# Side chains at the interface of a minibinder and a yeast cell wall protein

The surface this binder covers is a patchwork of strands and loops, with exposed hydrophobic side chains, small glycines and alanines, and several charged groups. It belongs to a Hyphally-regulated cell wall protein N-terminal domain-containing protein from Metschnikowia bicuspidata var. bicuspidata NRRL YB-4993. All structures and effects here are computed predictions, plausible but untested by experiment.

Target sequence: MKFCSTIALLALISGSFASLGGGYFSIETVTGVQLKLFLSKLDKIIYAGEEISAYVIENGLVKAYLTMNANGRLVMAQGRDRNFLVDVSKGDLDGYLSHKENEIFCLRKTEVFVSDSGCQNALEVKIRFWKMFS

Starting binder, 92 residues: MTETFDLRVRDYEDDRTYDVHVRIEETSPDTVRVTIDPSRTGDPSTTKTFEVDVPKSLVDRFGDYANLAEMMVLAFSDDLGFGDDFILFPAQ

Predicted structure:
């Protein structure tokens, strides 16, 4: 069993050119007002909730299952949407989620939508990734 | 301290479901050991074992071990043999 080298492997990942980060998403207004809300997960549901949930970003892409349904709502489903990106190029601590280079999302009650044609009857928000490890 | 979590993965690239057992052990004041044992559901002979040591300072930032378990499965999904199109069901 050769698992002492695994600590060194984890350190090498954090020092390599591959960008892998784990953390959570918080939700704020476009003017920066903190809502104390997060992208929470329960089963296959993504919602704006009071609990943090684990997400992993690899080379700017949200790893696994994040996509949107036909109405533009963020969901956990088959068919990973590679247009969801987190820009961490300027720092290692955080970055904003975007969909097709648009950092604005729409919050309606607990549902979060992409902002393709603007937010109608919904609060405009930004979603910030907080990296807890790399 | 030792904590265990039972997770489930649906991998759409191989059209299979996996049971993923995660054990987290505090092995020193500075280190926890995360052991991840995926197996195809209903076939324990397919069990693999992946093990990684994680600094405890990182664990403290997550707030609980359930989030750490999910995070580690997501982070090491390639080493665990999962494809790019899978869903991880949260810990019970």
């Amino acid at each position: 069993m050769k698992f002492c080298s695994t600590i060194a492997l984890l350190a090498l990942i954090s020092g390599s050119f591959a960008s892998l980060g784990g953390g959570y998403f918080s939700i704020e207004t476009v003017t920066g007002v903190q809502l104390k809300l997060f992208l929470s997960k329960l089963d296959k549901i993504i919602y704006a909730g009071e609990e943090i949930s684990a997400y992993v970003i690899e080379n700017g892409l949200v790893k696994a299952y994040l996509t949107m349904n036909a109405n533009g709502r963020l969901v956990m489903a088959q068919g990973r949407d590679r247009n969801f990106l987190v820009d961490v190029s300027k720092g290692d601590l955080d970055g904003y989620l975007s969909h097709k280079e648009n950092e604005i999302f729409c919050l309606r009650k607990t549902e979060v939508f992409v902002s393709d044609s603007g937010c109608q009857n919904a609060l405009e928000v930004k979603i910030r990734f907080w990296k807890m490890f790399s | 301290m030792t904590e265990t979590f039972d997770l489930r993965v649906r991998d759409y690239e191989d059209d299979r479901t996996y049971d993923v057992h995660v054990r987290i052990e505090e092995t020193s004041p500075d280190t926890v050991r995360v052991t991840i044992d995926p197996s195809r559901t209903g076939d324990p002979s397919t069990t693999k074992t992946f093990e990684v040591d994680v600094p405890k300072s990182l664990v403290d930032r997550f707030g609980d071990y359930a989030n750490l378990a999910e995070m580690m499965v997501l982070a090491f999904s390639d080493d665990l043999g999962f494809g790019d199109d899978f869903i991880l069901f949260p810990a019970q």

The binder's first helix begins against target M132 and F133, its second helix runs from target G22 and A54 to K63, and its last strand lies along target A64 and Y65. Each round alters the parent sequence, meaning the best design so far.

## The helices and neighbouring loops and strands

Round 1 changes A to G at position 75, where the second helix lightly brushes target L20, V56, K63 and F133. This is predicted to impair binding, and the parent sequence stays. The model cannot place the variant with confidence. Glycine may loosen the helix as well as removing a small space filler.

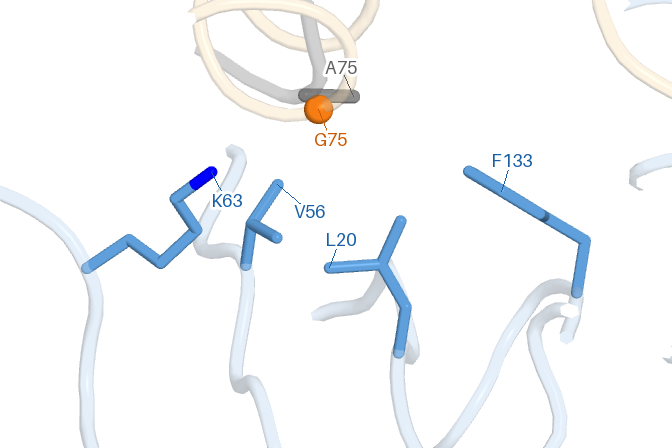
A to G at position 75 among target L20, V56, K63 and F133, with the old side chain gray, the new one orange and target residues blue. In every panel, a dashed line is a polar contact in that particular model; only those that persist from model to model count as bonds in the text.

Round 2 tries Y to D at position 12, a loop residue resting on target Q78. The change is predicted to be harmful and is dropped. No reliable pose emerges, perhaps because a short, charged aspartate cannot replace the ring's broad packing face.

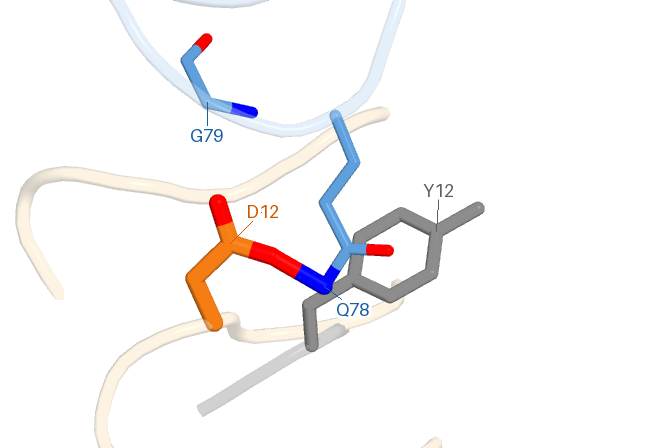
Y to D at position 12, beside target Q78 and G79.

In round 3, F to M at position 62 replaces a ring in the first helix that packs against target M132 and F133. It is predicted to improve binding and enters the parent sequence. Methionine keeps M132 and trades F133 for target A54, suggesting that a flexible hydrophobic chain fits this spot better than a rigid ring.

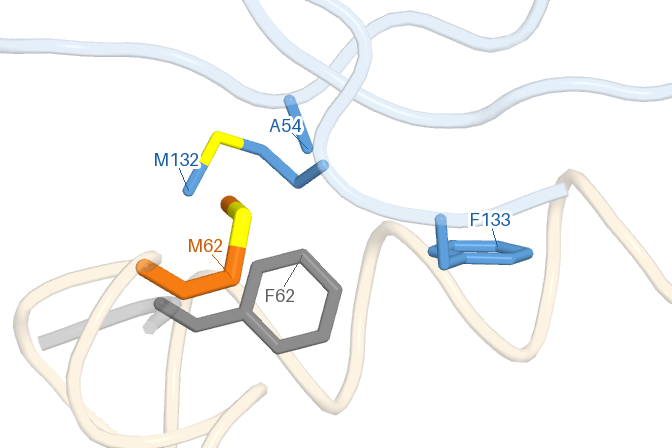
F to M at position 62, with target A54, M132 and F133.

Round 4 pairs V to F at position 52 with R to L at position 61. The valine, in the fourth strand, has no lasting target contact, while the arginine packs on target M132 and hydrogen-bonds to its backbone. Together the changes are predicted to be harmful, so neither is kept. The phenylalanine reaches target F3, but leucine retains only the packing on M132, and the second helix loses contacts with target F133 and K63. The missing arginine bond may matter, though the two effects cannot be separated.

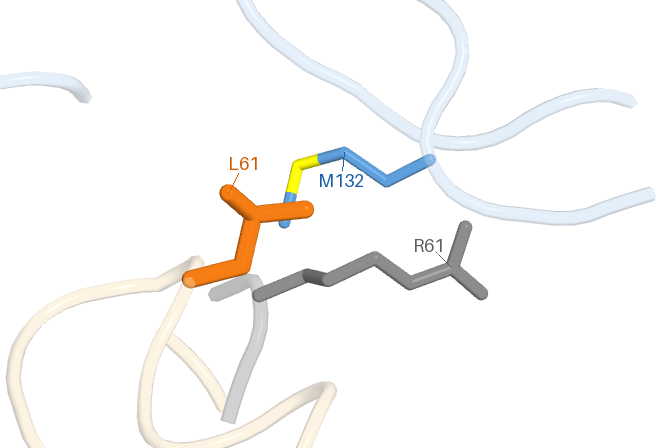
R to L at position 61, next to target M132.

## The last strand, the second helix and the fourth strand

Round 5 makes F to M at position 86, where the last strand lies on target A64. The result is predicted to impair binding and is set aside. Methionine still meets A64, and binder D78 and D84 gain salt bridges to target K63 and R80, respectively, but binder L74 and A75 lose backbone hydrogen bonds to K63. Phenylalanine's particular shape may help seat the strand.

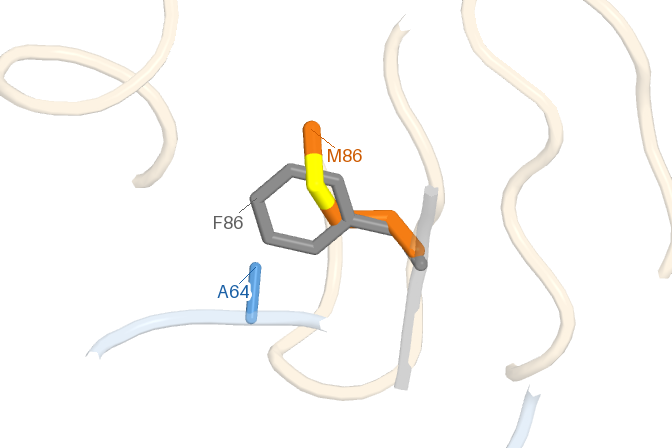
F to M at position 86, against target A64.

Round 6 changes L to F at position 74. This leucine in the second helix packs against target V56, and its backbone accepts a hydrogen bond from target K63. The substitution is predicted to be very harmful and is discarded. The pose becomes uncertain, possibly because the ring is too bulky for the space beside V56.

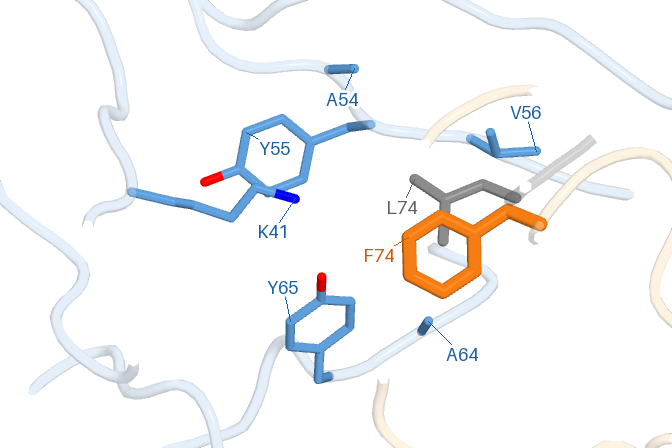
L to F at position 74, surrounded by target K41, A54, Y55, V56, A64 and Y65.

Round 7 combines T to I at position 49, a loop residue grazing target K2 and F3, with L to Y at position 88, which grazes target Y65 and M76 from the last strand. The pair is predicted to impair binding, leaving the parent sequence in place. Isoleucine finds no steady partner, while tyrosine packs on Y65 and hydrogen-bonds to target K41 and Y65. The binder shifts, gaining the D78 salt bridge to target K63 but losing M71's contact with target G23 and A75's bond to K63. The shift may cost more than the new contacts return, although neither change can be blamed alone.

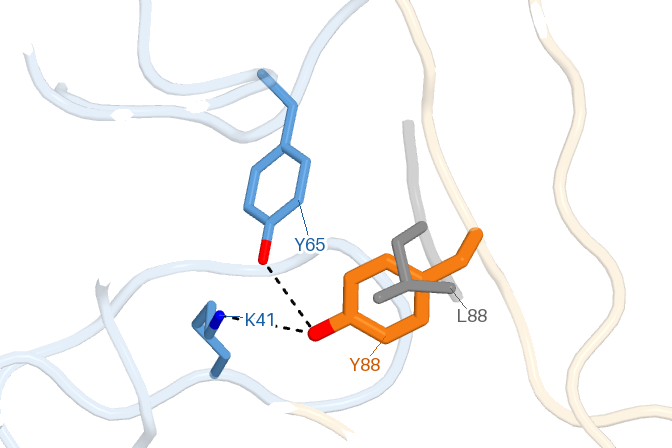
L to Y at position 88, with target K41 and Y65.

Round 8 tests F to E at position 50, a fourth-strand residue without a persistent target contact. It is predicted to be harmless but no better, and is not adopted. Glutamate also finds no partner. Elsewhere, binder F76 reaches target L12, and the D78 salt bridge replaces the backbone bonds to target K63, so those bonds do not seem indispensable.

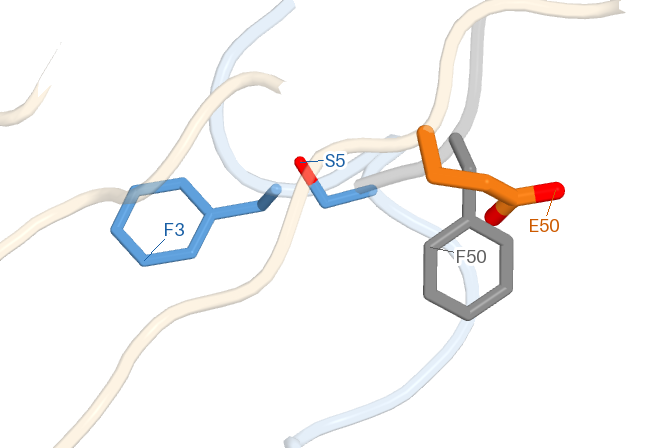
F to E at position 50, near target F3 and S5.

In round 9, D to G at position 85 removes a last-strand side chain that hydrogen-bonds to the backbone of target G79. This is predicted to impair binding severely and is rejected. No dependable pose remains. Glycine probably both gives up a polar anchor and makes the strand floppier.

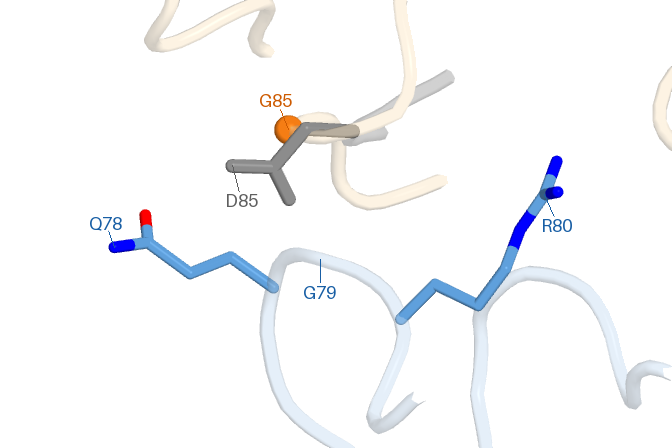
D to G at position 85, beside target Q78, G79 and R80.

Round 10 changes L to M at position 88, on its own this time, at the site of light contact with target Y65 and M76. The change is predicted to be helpful and joins the parent sequence. Methionine touches the same residues just as lightly, and binder A75 loses its bond to target K63. The contacts do not explain the gain.

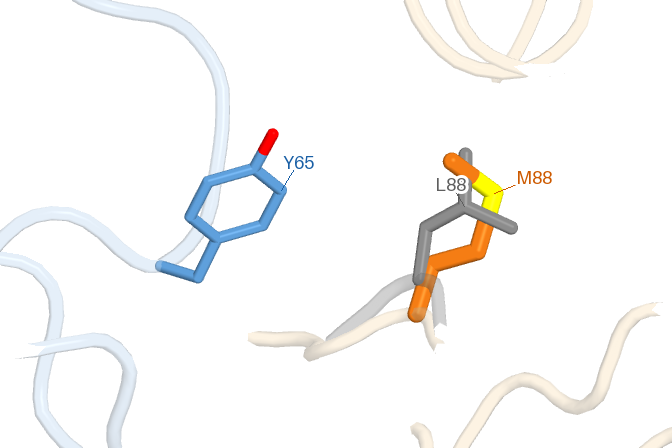
L to M at position 88, near target Y65.

## Polar positions and the last strand

Round 11 brings together R to E at position 61 and D to L at position 84. The arginine bonds to the backbone of target M132, and the aspartate, in a loop, forms a salt bridge with target R82. The combination is predicted to be strongly harmful and is not retained. Glutamate merely packs on M132, leucine lies against target R80, and binder I87 leaves target Y65. Either lost polar interaction could contribute.

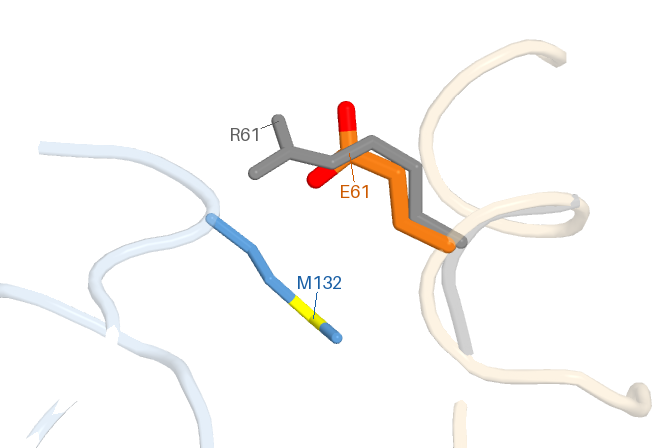
R to E at position 61 beside target M132, with the old binder laid onto the new pose.

Round 12 tries F to L at position 86, the ring over target A64. A large impairment of binding is predicted, so phenylalanine stays. Leucine still touches A64, and binder E70 gains a hydrogen bond to target Y65, but the salt bridge from binder D84 to target R82 disappears. As with methionine, hydrophobicity alone appears insufficient.

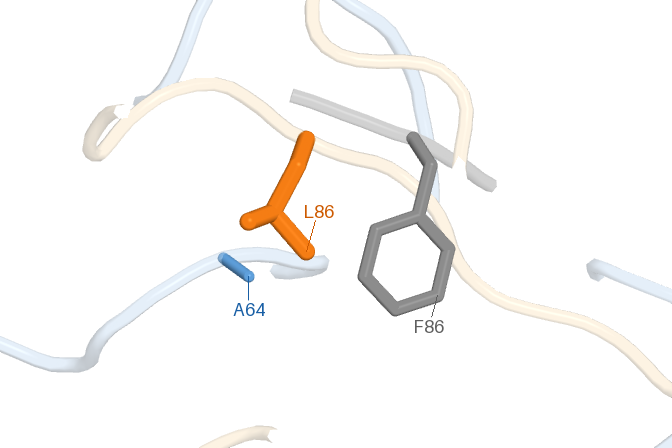
F to L at position 86, against target A64.

Round 13 makes E to Q at position 26, in the second strand and away from the interface. It is predicted to be harmful and is dropped. Glutamine makes no steady target contact either, leaving the result unexplained.

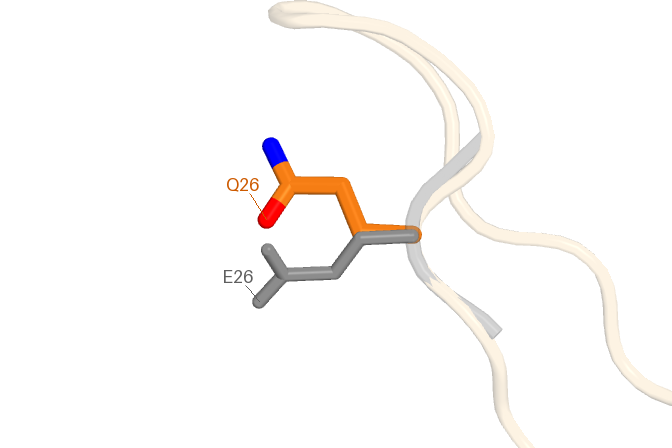
E to Q at position 26, with the old binder laid onto the new pose and no target residue close enough to draw.

Round 14 changes S to N at position 77, where the second helix hydrogen-bonds to target K63. This is predicted to impair binding greatly, and serine is retained. Asparagine keeps the bond, and binder D78 is no longer close to the like charge of target E58, but binder D84 loses target R82. The larger side chain may disturb the end of the helix and the following loop.

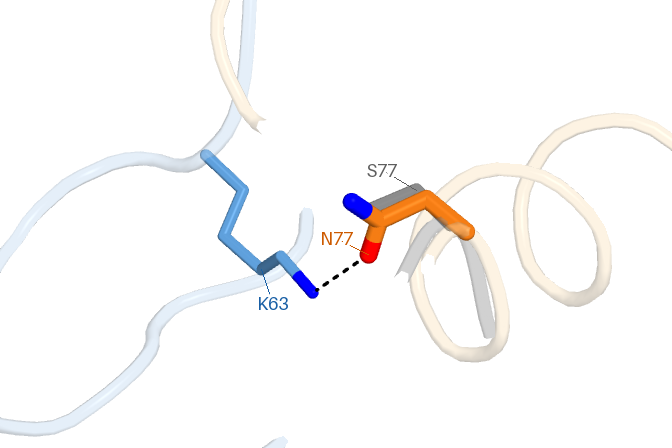
S to N at position 77, with target K63.

Round 15 tests F to Y at position 86, again over target A64. The added hydroxyl is predicted to be harmful, and the parent sequence stands. Tyrosine preserves the A64 contact, but neighbouring binder I87 loses target M76. Since methionine, leucine and tyrosine all reach A64 yet fare worse, the site seems to favor both phenylalanine's shape and its nonpolar tip.

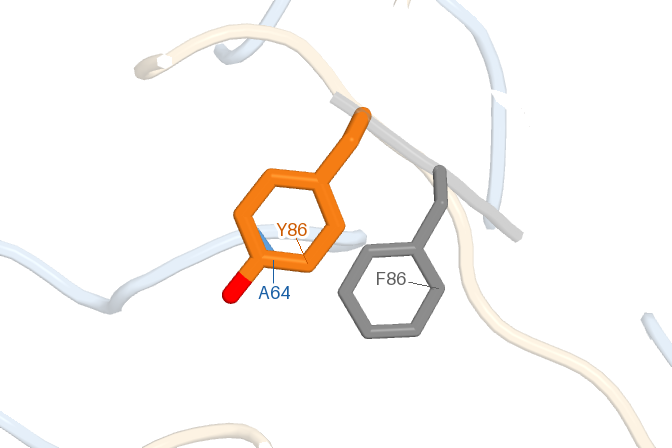
F to Y at position 86, against target A64.

## In and around the second helix, and the binder's C-terminal end

Round 16 pairs L to I at position 68, a second-helix residue with no regular target contact, with F to Y at position 89, which rests on target K44. The pair is predicted to improve binding substantially, and both changes are carried forward. Isoleucine remains off the interface and tyrosine stays on K44. Binder V54 now meets target L10 and binder M62 meets target G23, while binder L74 loses target Y65. The helices may settle differently, or a hydroxyl may suit the charged surroundings of K44, but neither change is tested alone.

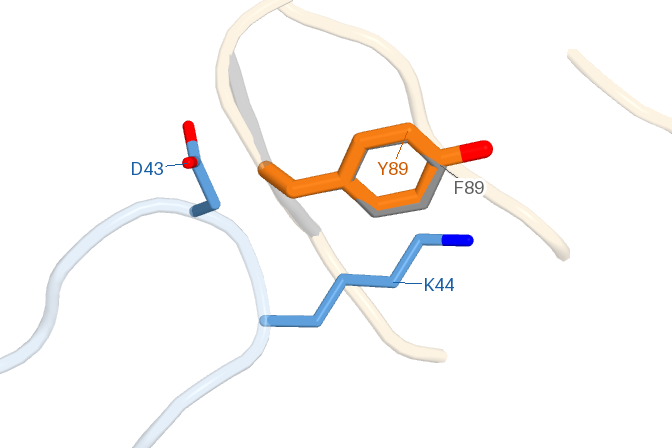
F to Y at position 89 near target D43 and K44, with the old binder laid onto the new pose.

Round 17 changes G to P at position 63, in the loop between the helices, which just skims target I52. It is predicted to be very harmful and is left out. Proline packs on I52 and binder N67 engages target A54, but binder V54, L58 and M62 lose target L10, M132 and G23, respectively. Proline's constrained backbone probably distorts a turn that positions the first helix.

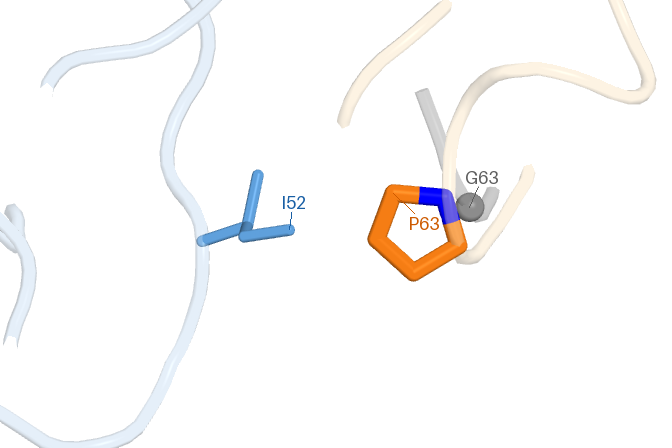
G to P at position 63, beside target I52.

Round 18 makes M to F at position 71, where the second helix covers target G22 and A54. This is predicted to impair binding markedly and is rejected. The ring additionally reaches target G23, V56 and F133, and binder L74 regains target Y65, but the pose shifts. Binder V54 and M62 lose target L10 and G23, and the backbone hydrogen bond between binder F86 and target Y65 breaks. The ring likely pushes the binder out of its seat.

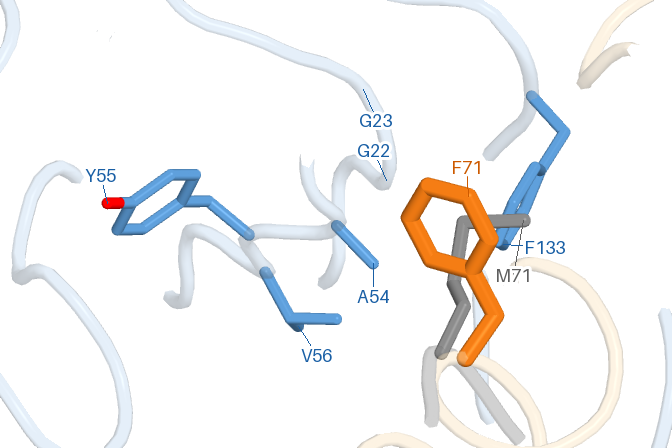
M to F at position 71, among target G22, G23, A54, Y55, V56 and F133.

## The whole interface

The best design is the one from round 16, carrying M62, I68, M88 and Y89. Its interface is modelled with confidence, and it is predicted to bind far better than the starting design.

Final binder: MTETFDLRVRDYEDDRTYDVHVRIEETSPDTVRVTIDPSRTGDPSTTKTFEVDVPKSLVDRMGDYANIAEMMVLAFSDDLGFGDDFIMYPAQ

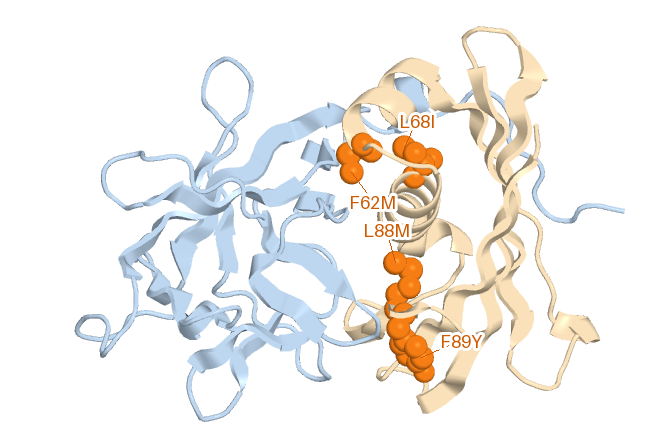
The final complex, with the target pale blue, the binder pale orange and side chains that differ from the start as orange spheres.

Over target G22, G23, A54, V56 and M132, the predictions favor aliphatic binder side chains: methionine at 62 and 71 and leucine at 74, each preferred to phenylalanine. They also favor keeping alanine at 75 and glycine in the turn at 63. In the final model, binder V52, V54, P55 and M72 add hydrophobic packing around target L10.

Along the last strand, the preferred residues are phenylalanine at 86 over target A64 and methionine at 88, with binder I87 packing on target Y65, M76 and A77. Tyrosine at 89, against target K44, is supported only together with isoleucine at 68. Binder Y12 is worth keeping against target Q78.

Among polar contacts, the predictions favor binder S77 at target K63 and binder D85 at the backbone of target G79. Binder R61 at the backbone of target M132 and binder D84 at target R82 also look useful, though the evidence comes from paired changes. The main things to avoid are added bulk on the second helix's binding face, glycine in place of the contacting residues at 75 and 85, and new local contacts that displace the rest of the binder.